Biochemist: What are the two proteins, and how does the starting design sit?

The target, an SGNH/GDSL hydrolase family protein from Micrococcaceae: MLEGDIEATAFPRLRQELPTHDVLILDIVDERLGVYELAPGKYLTRSMELISSKLIGKQPVTPRLIEFGSDEHYGLWTRSVDMLVDVVKHGGIPVFALLPPWSEKSIQGEDLTWHSVSVDLMNNKYARYNEYLVQSEFTVVTVPDEEALGDAEHKWGLAPFHYTESVYESLRDQILVGVSS

The starting 73-residue minibinder: SASSFVFFSIPVVLVDMRNRRFFFVRPGGSSISISAEDLLARLDEDEDEDEDEDEDLADFEGPAEVARALLRR

In silico complex, binder last:
């Protein structure tokens, strides 16, 4: 049984760690996977960690999947962002959200999709999520659409959100400028 | 609401630039603290022998790559 302490453990631990760190970095790529409702009001991100554990496949009933891009997912997600904002506002360190658009092509020239979904459709789903973060206390870093390219040589393989080294270096440089401001 | 739990956490990475350490908080609330040397080993090593370590960072691919890029400065 997953305990309700998971969220409580994450936020108290984050509060403890903030004073000893210089910057917080996040992205919203994991959000593509959706959220399981395990019980009324109890949600669990369908993370790569959870998928790899195979725990959901061992349950007698598959939990309801709340899909990325749905109004319900967006509503839960904005509440989670609001909670994160409350935690980090007390920490006094800059927060950077990495929001490069998903890549339509690899640097090798391949057209990209994700699970047969077009990149354009996925970027359209991300639009209101990105806008919410732009309006937040977080500092958004990104690259222009034409610079967002996938890389078949990426450690985790080819995907629209597995970028060239130059993309990661551009995002890093923007963070370094923001930290020195 | 105050009576509901939301396990839906955004994966985040805290960076200690002075000590070159990283603190990763997973969506489910678990966390890991790793050194610069360990991060480079996980991202730059041949995965054939150490795929379990790659699973630790699978939810942080973008932030981990940017964190690695910070080490190269």
């Amino acid at each position: 049984m997953l305990e309700g302490d998971i969220e409580a453990t994450a936020f108290p631990r984050l509060r403890q760690e903030l004073p000893t760190h210089d910057v917080l970095i996040l992205d919203i790529v994991d959000e593509r996977l959706g959220v399981y409702e395990l019980a009324p009001g109890k949600y669990l991100t369908r993370s790569m960690e959870l998928i790899s554990s195979k725990l959901i496949g061992k349950q007698p009933v598959t939990p309801r999947l709340i899909e990325f891009g749905s109004d319900e997912h967006y509503g839960l997600w904005t509440r989670s962002v609001d909670m994160l904002v409350d935690v980090v506002k007390h920490g006094g360190i800059p927060v950077f959200a990495l929001l490069p658009p998903w890549s339509e092509k690899s640097i090798q020239g391949e057209d990209l999709t994700w699970h047969s979904v077009s990149v354009d459709l996925m970027n359209n789903k991300y639009a209101r999520y990105n806008e919410y973060l732009v309006q937040s206390e977080f500092t958004v870093v990104t690259v222009p659409d034409e610079e967002a390219l996938g890389d078949a040589e990426h450690k985790w393989g080819l995907a629209p959100f597995h970028y060239t080294e130059s993309v990661y270096e551009s995002l890093r440089d923007q963070i370094l400028v923001g930290v020195s401001s | 609401s105050a009576s509901s739990f939301v396990f839906f956490s955004i994966p985040v990475v805290l960076v200690d630039m002075r000590n070159r350490r990283f603190f990763f908080v997973r969506p489910g609330g678990s966390s890991i603290s790793i050194s610069a040397e360990d991060l480079l080993a996980r991202l730059d090593e041949d995965e054939d022998e150490d795929e379990d370590e790659d699973e630790d960072l699978a939810d942080f691919e973008g932030p981990a790559e940017v964190a690695r890029a910070l080490l190269r400065r």

Structural biologist: Every structure and binding outcome here is a computer prediction, with nothing measured. The binder's opening loop lies across target Y43, L76 and S80. Its first strand pairs with the target strand from D22 to I25, and its second helix rests against target L98, Y168 and R172. This is our initial working design.

Biochemist: What does the first round, F7I+G28V+E65L+R73D, do?

Structural biologist: Predicted affinity is far lower. Binder F7 touches target I6, E7, K42, Y43 and L44, whereas the smaller isoleucine keeps only Y43. Binder D73 also gives up the arginine's contacts with target R172 and L176. New contacts from binder V28 and L65 apparently cannot compensate.

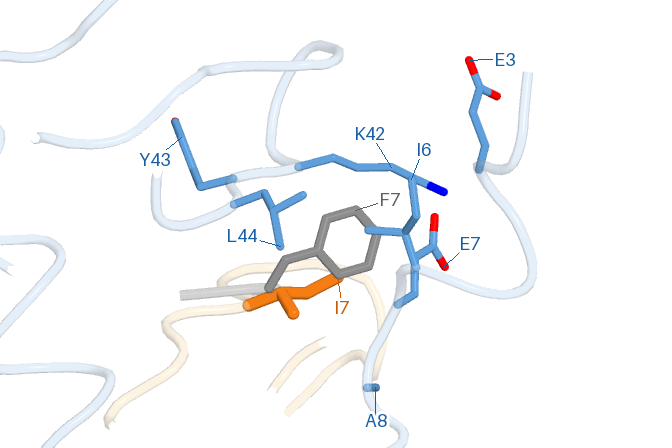
F7I near target K42, Y43 and L44, with the old side chain gray, the new one orange and target residues blue. These views use one predicted model apiece and draw its polar contacts as dashes; the text goes by what most predictions agree on, which may be fewer bonds.

Biochemist: And P11L+G62R?

Structural biologist: Computed binding goes down. Binder L11 gains a backbone hydrogen bond to target D27, and binder R62, in the second helix, forms a salt bridge with that aspartate. But the binder's first strand loses packing against target I25 and L26, which may outweigh both gains.

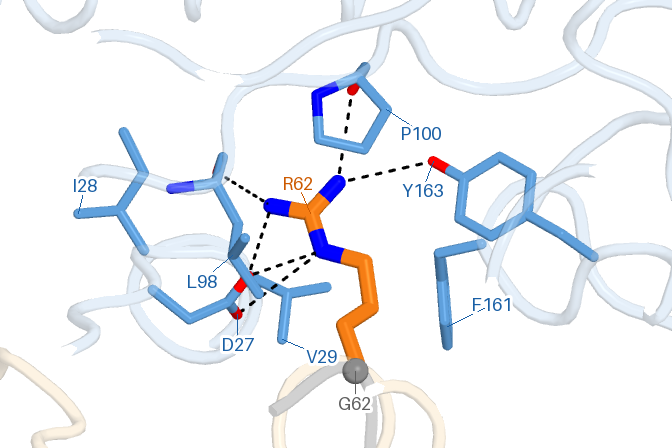
G62R with target D27, L98, P100 and Y163.

Biochemist: How about L14E+L70I?

Structural biologist: It underperforms badly in silico, and no reliable binding arrangement emerges. Binder L14 normally nestles among the target's L14, L18 and L24. Burying a charge there is a plausible cause, though the helix mutation cannot be excluded.

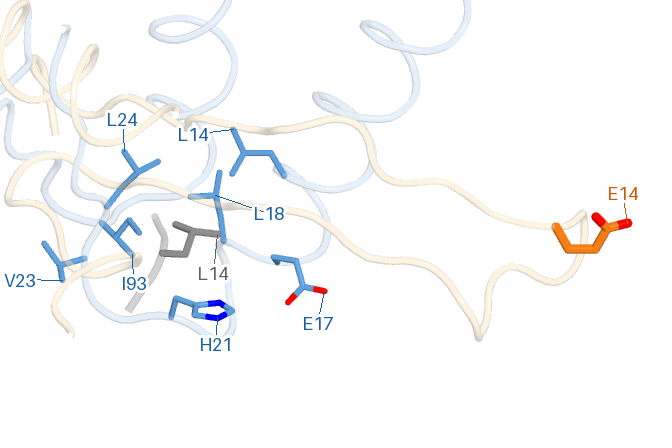
L14E laid onto the earlier pose, near target L14, L18 and L24.

Biochemist: What happens with E65D+L70V?

Structural biologist: The pair is computed to be unfavorable. Both shorten side chains on the second helix. Binder D65 hydrogen-bonds to target H154, but binder V70 no longer reaches target L176, so lost nonpolar contact may be the cost.

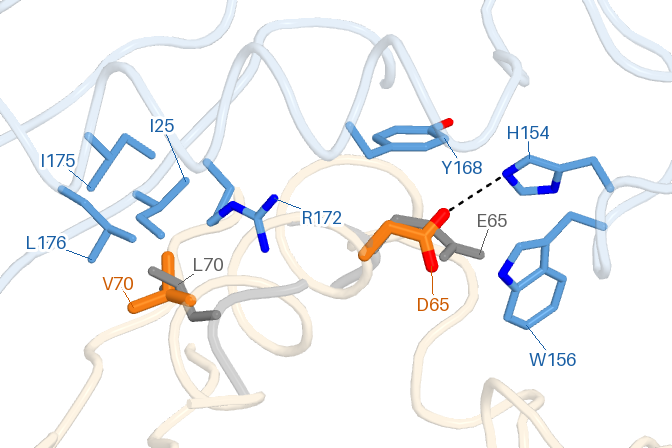
E65D+L70V with target H154, Y168, R172 and L176.

Biochemist: And F5W+F7P+E45G+A69L?

Structural biologist: Predicted affinity is higher, and this becomes the working design. Binder L69 extends beyond target R172 to Y168 and E169, plausibly covering surface that alanine leaves open. In the loop, binder W5 meets target I6, while binder P7 touches target Y43, L76 and R79. Binder position 45 makes no lasting contact either way. No single mutation can take the credit.

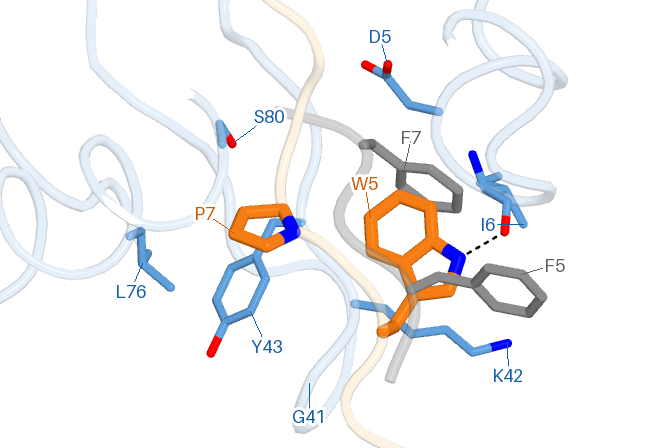
F7P and F5W near target I6, Y43 and L76, with the old binder laid onto the new pose.

Biochemist: What about D59N+E61R?

Structural biologist: Computed binding drops. Neutralizing binder D59 removes possible repulsion from target D30 and E49, but also its hydrogen bonds to the backbone of target M48 and E49. Binder R61 loses the glutamate's bond to target H162. These acids seem useful as hydrogen-bond acceptors.

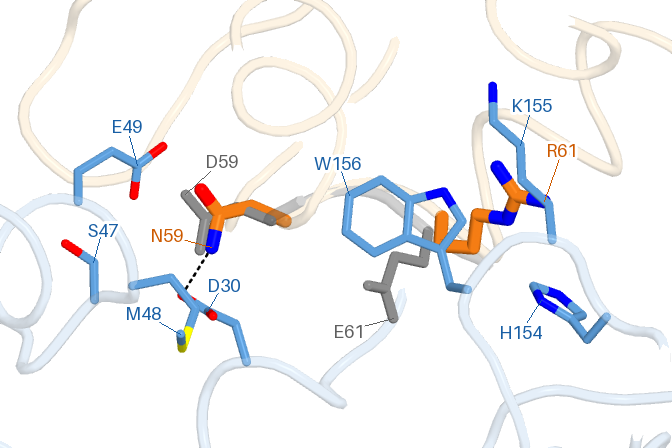
D59N+E61R with target D30, M48, E49 and W156.

Biochemist: How does V12I+P63L fare?

Structural biologist: It outperforms the working design in silico and replaces it. On the first strand, binder I12 keeps target L24 and reaches L84, while leaving L14 and L26. In the second helix, binder L63 touches the same target residues as the proline: I25, L26, D27 and L98. Larger aliphatic groups may fill this mostly nonpolar surface more snugly.

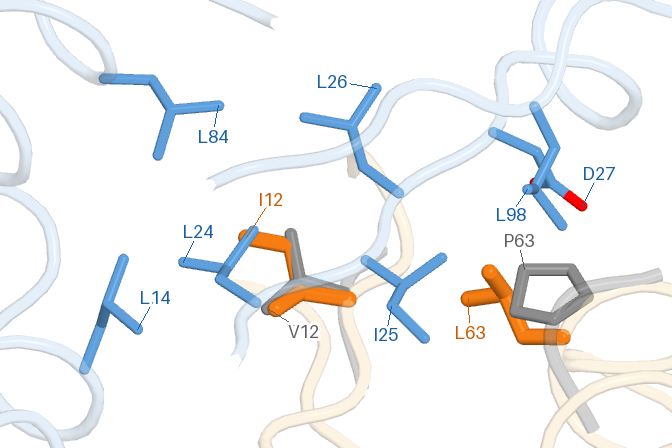
P63L and V12I with target L24, I25, L26, L84 and L98.

Biochemist: What comes of W5F+P11L+I12V+M17R?

Structural biologist: Predicted affinity falls sharply. Binder W5 now rests on target K42 and Y43, which the smaller phenylalanine only grazes. Binder V12 loses target L84, and binder S9 lets go of target T45. Binder L11 again bonds to target D27, and binder R17 keeps methionine's contacts with target D22.

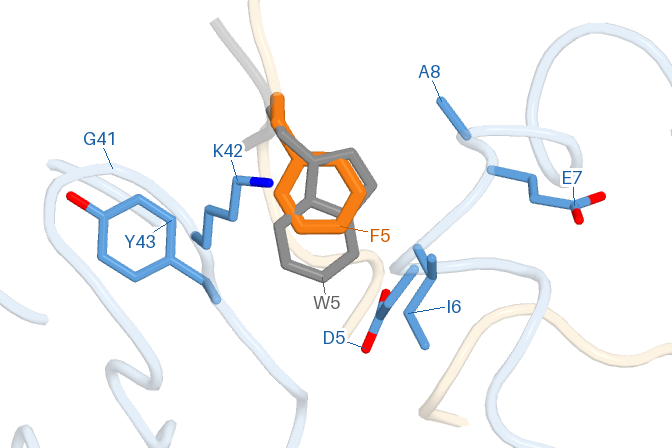
W5F near target G41, K42 and Y43.

Biochemist: And P27R+S30D+E49Y+A64L?

Structural biologist: The set underperforms in silico. Binder R27 forms a salt bridge with target D30, but binder R26 loses its own, so the bridge merely changes hands. S30D removes a hydrogen bond to target E49, an unsuitable partner for another acid. Binder L64 gains target W156, while binder Y49 finds no stable partner.

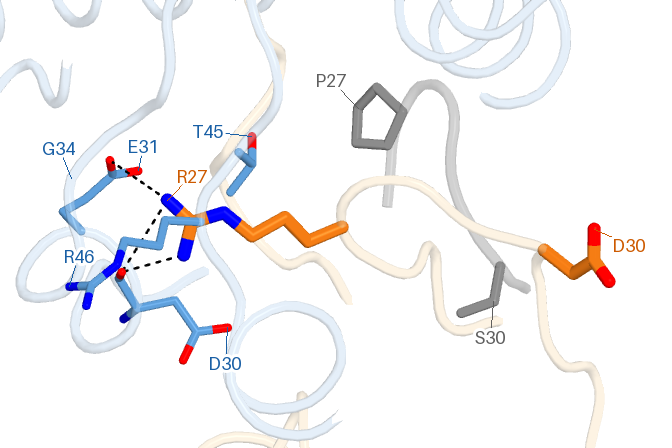
P27R and S30D near target D30 and T45, with the old binder laid onto the new pose.

Biochemist: What does V6F+P27L give?

Structural biologist: It is computed to be strongly unfavorable, and the binder shifts. Binder V6 fits against target S80 and M83, which phenylalanine hardly touches. Binder L27 spreads from target F11 to A10 and L84. Extra bulk at either loop position could be displacing the binder.

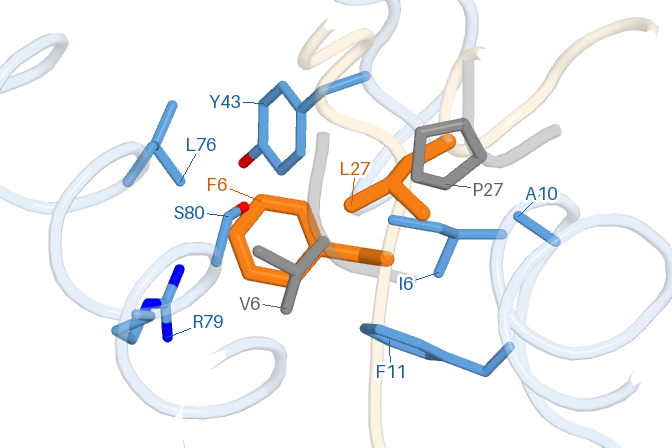
V6F+P27L with target A10, F11, Y43 and S80.

Biochemist: How about A2F+G62R?

Structural biologist: Predicted affinity is essentially unchanged, so neither is kept. Binder F2 only brushes target R79. Binder R62 again bridges to target D27 and hydrogen-bonds to Y163 and the backbone of L98 and P100. Burying a charged group has a price, which may cancel those bonds.

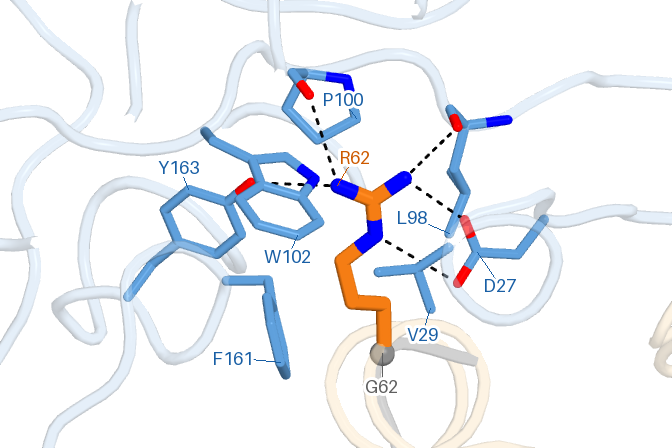
G62R with target D27, L98, P100 and Y163.

Biochemist: And W5F+I12V+M17R+E61G?

Structural biologist: Computed binding declines. Binder F5 again loses the tryptophan's hold on target K42 and Y43, and binder G61 cannot bond to target H162. Binder V12 keeps target L84 this time, so that contact cannot explain both setbacks involving I12V.

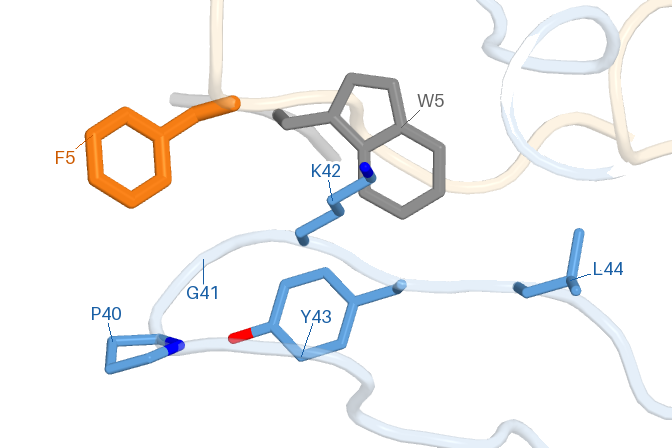
W5F beside target G41, K42 and Y43.

Biochemist: What about V15N+V66M?

Structural biologist: Predicted affinity is much lower, with no dependable placement of the binder. Binder V15 pairs with target D22 and V23, and asparagine is less suited to a strand. Methionine may also crowd binder V66's site against target L98, L171 and R172. Either could be responsible.

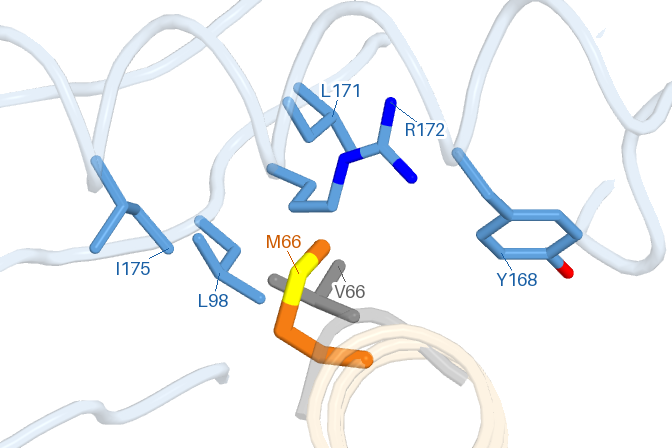
V66M near target L98, L171 and R172.

Biochemist: How does P27L+V66W do?

Structural biologist: It underperforms by a wide margin in silico. Binder W66 adds target I25 and I175, but binder L63 loses target L98 and binder E65 loses its bond to target H154, suggesting crowding. P27L, again reaching target A10, also featured in an earlier steep decline, so tryptophan may not be solely to blame.

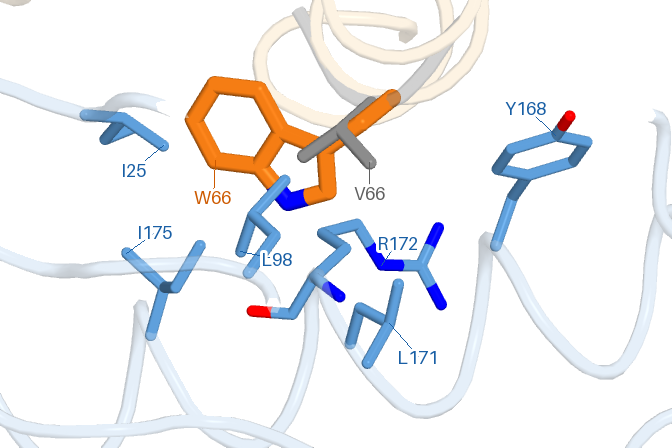
V66W with target I25, L98, L171 and I175.

Biochemist: And S9A+V15I+L43M+R72N?

Structural biologist: Computed binding holds about level, and the working design stays. Binder A9 and I15 preserve the backbone bonds to target T45, D22 and V23, which may explain the tolerance. Binder M43 keeps target W156 but loses K155. Binder N72 gives up a salt bridge to target E165, along with possible repulsion from target R172.

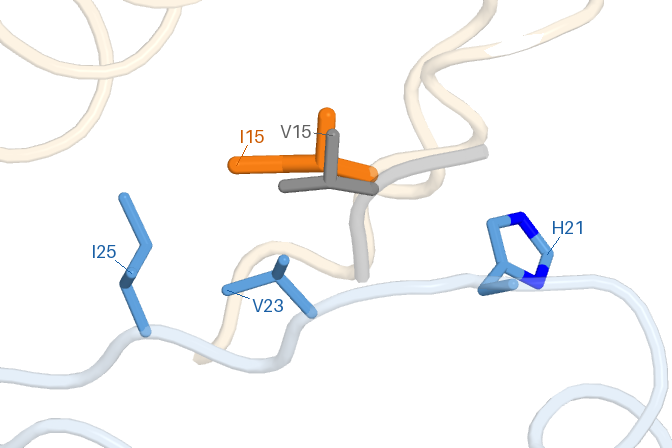
V15I with target H21, V23 and I25.

Biochemist: What happens with F8I+E49D+L63H+R72K?

Structural biologist: The combination is computed to be highly unfavorable. Binder H63 hydrogen-bonds to target D27 but loses L98, placing a polar ring beside nonpolar I25 and L26. Binder K72 loses the bridge to target E165, and binder D49 stays unengaged. Binder I8 gains target V35, L76 and W77, yet that does not rescue the set.

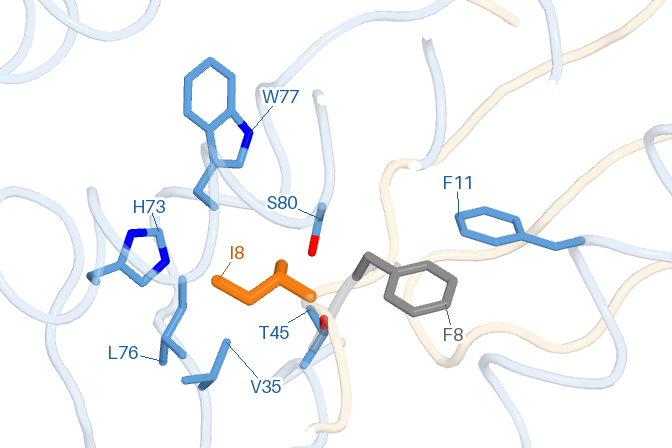
F8I with target V35, L76, W77 and S80.

Biochemist: Which design comes out best overall?

Structural biologist: The one carrying F5W+F7P+V12I+E45G+P63L+A69L. Its predicted affinity is higher than the start's, and its interface is modelled with confidence.

Its sequence: SASSWVPFSIPIVLVDMRNRRFFFVRPGGSSISISAEDLLARLDGDEDEDEDEDEDLADFEGLAEVARLLLRR

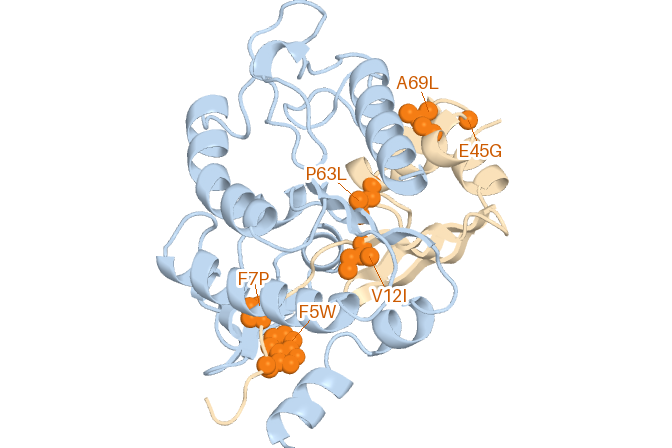
The whole final complex, with the target pale blue, the binder pale orange and side chains that differ from the start as orange spheres.

Biochemist: So what does this target want from a binder?

Structural biologist: The predictions favor a strand pairing through binder V13 and V15 with target D22 to I25, with aliphatic side chains at binder positions 12, 14 and 15. On the helix, they favor leucines at binder 63, 69 and 70 around a compact V66, covering target L98, Y168, R172 and L176. In the loop, they favor binder W5 and P7 against target Y43, with a small V6 between them. Binder D59 and E61 appear useful for hydrogen bonds to the backbone of target E49 and to H162.

Mutations always came in groups, so individual preferences are inferences. The predictions argue against charged or polar groups at binder 14, 15 and 63, extra bulk at 6, 27 and 66, and smaller side chains at 5 and 70. They also caution against adding salt bridges at the expense of existing packing.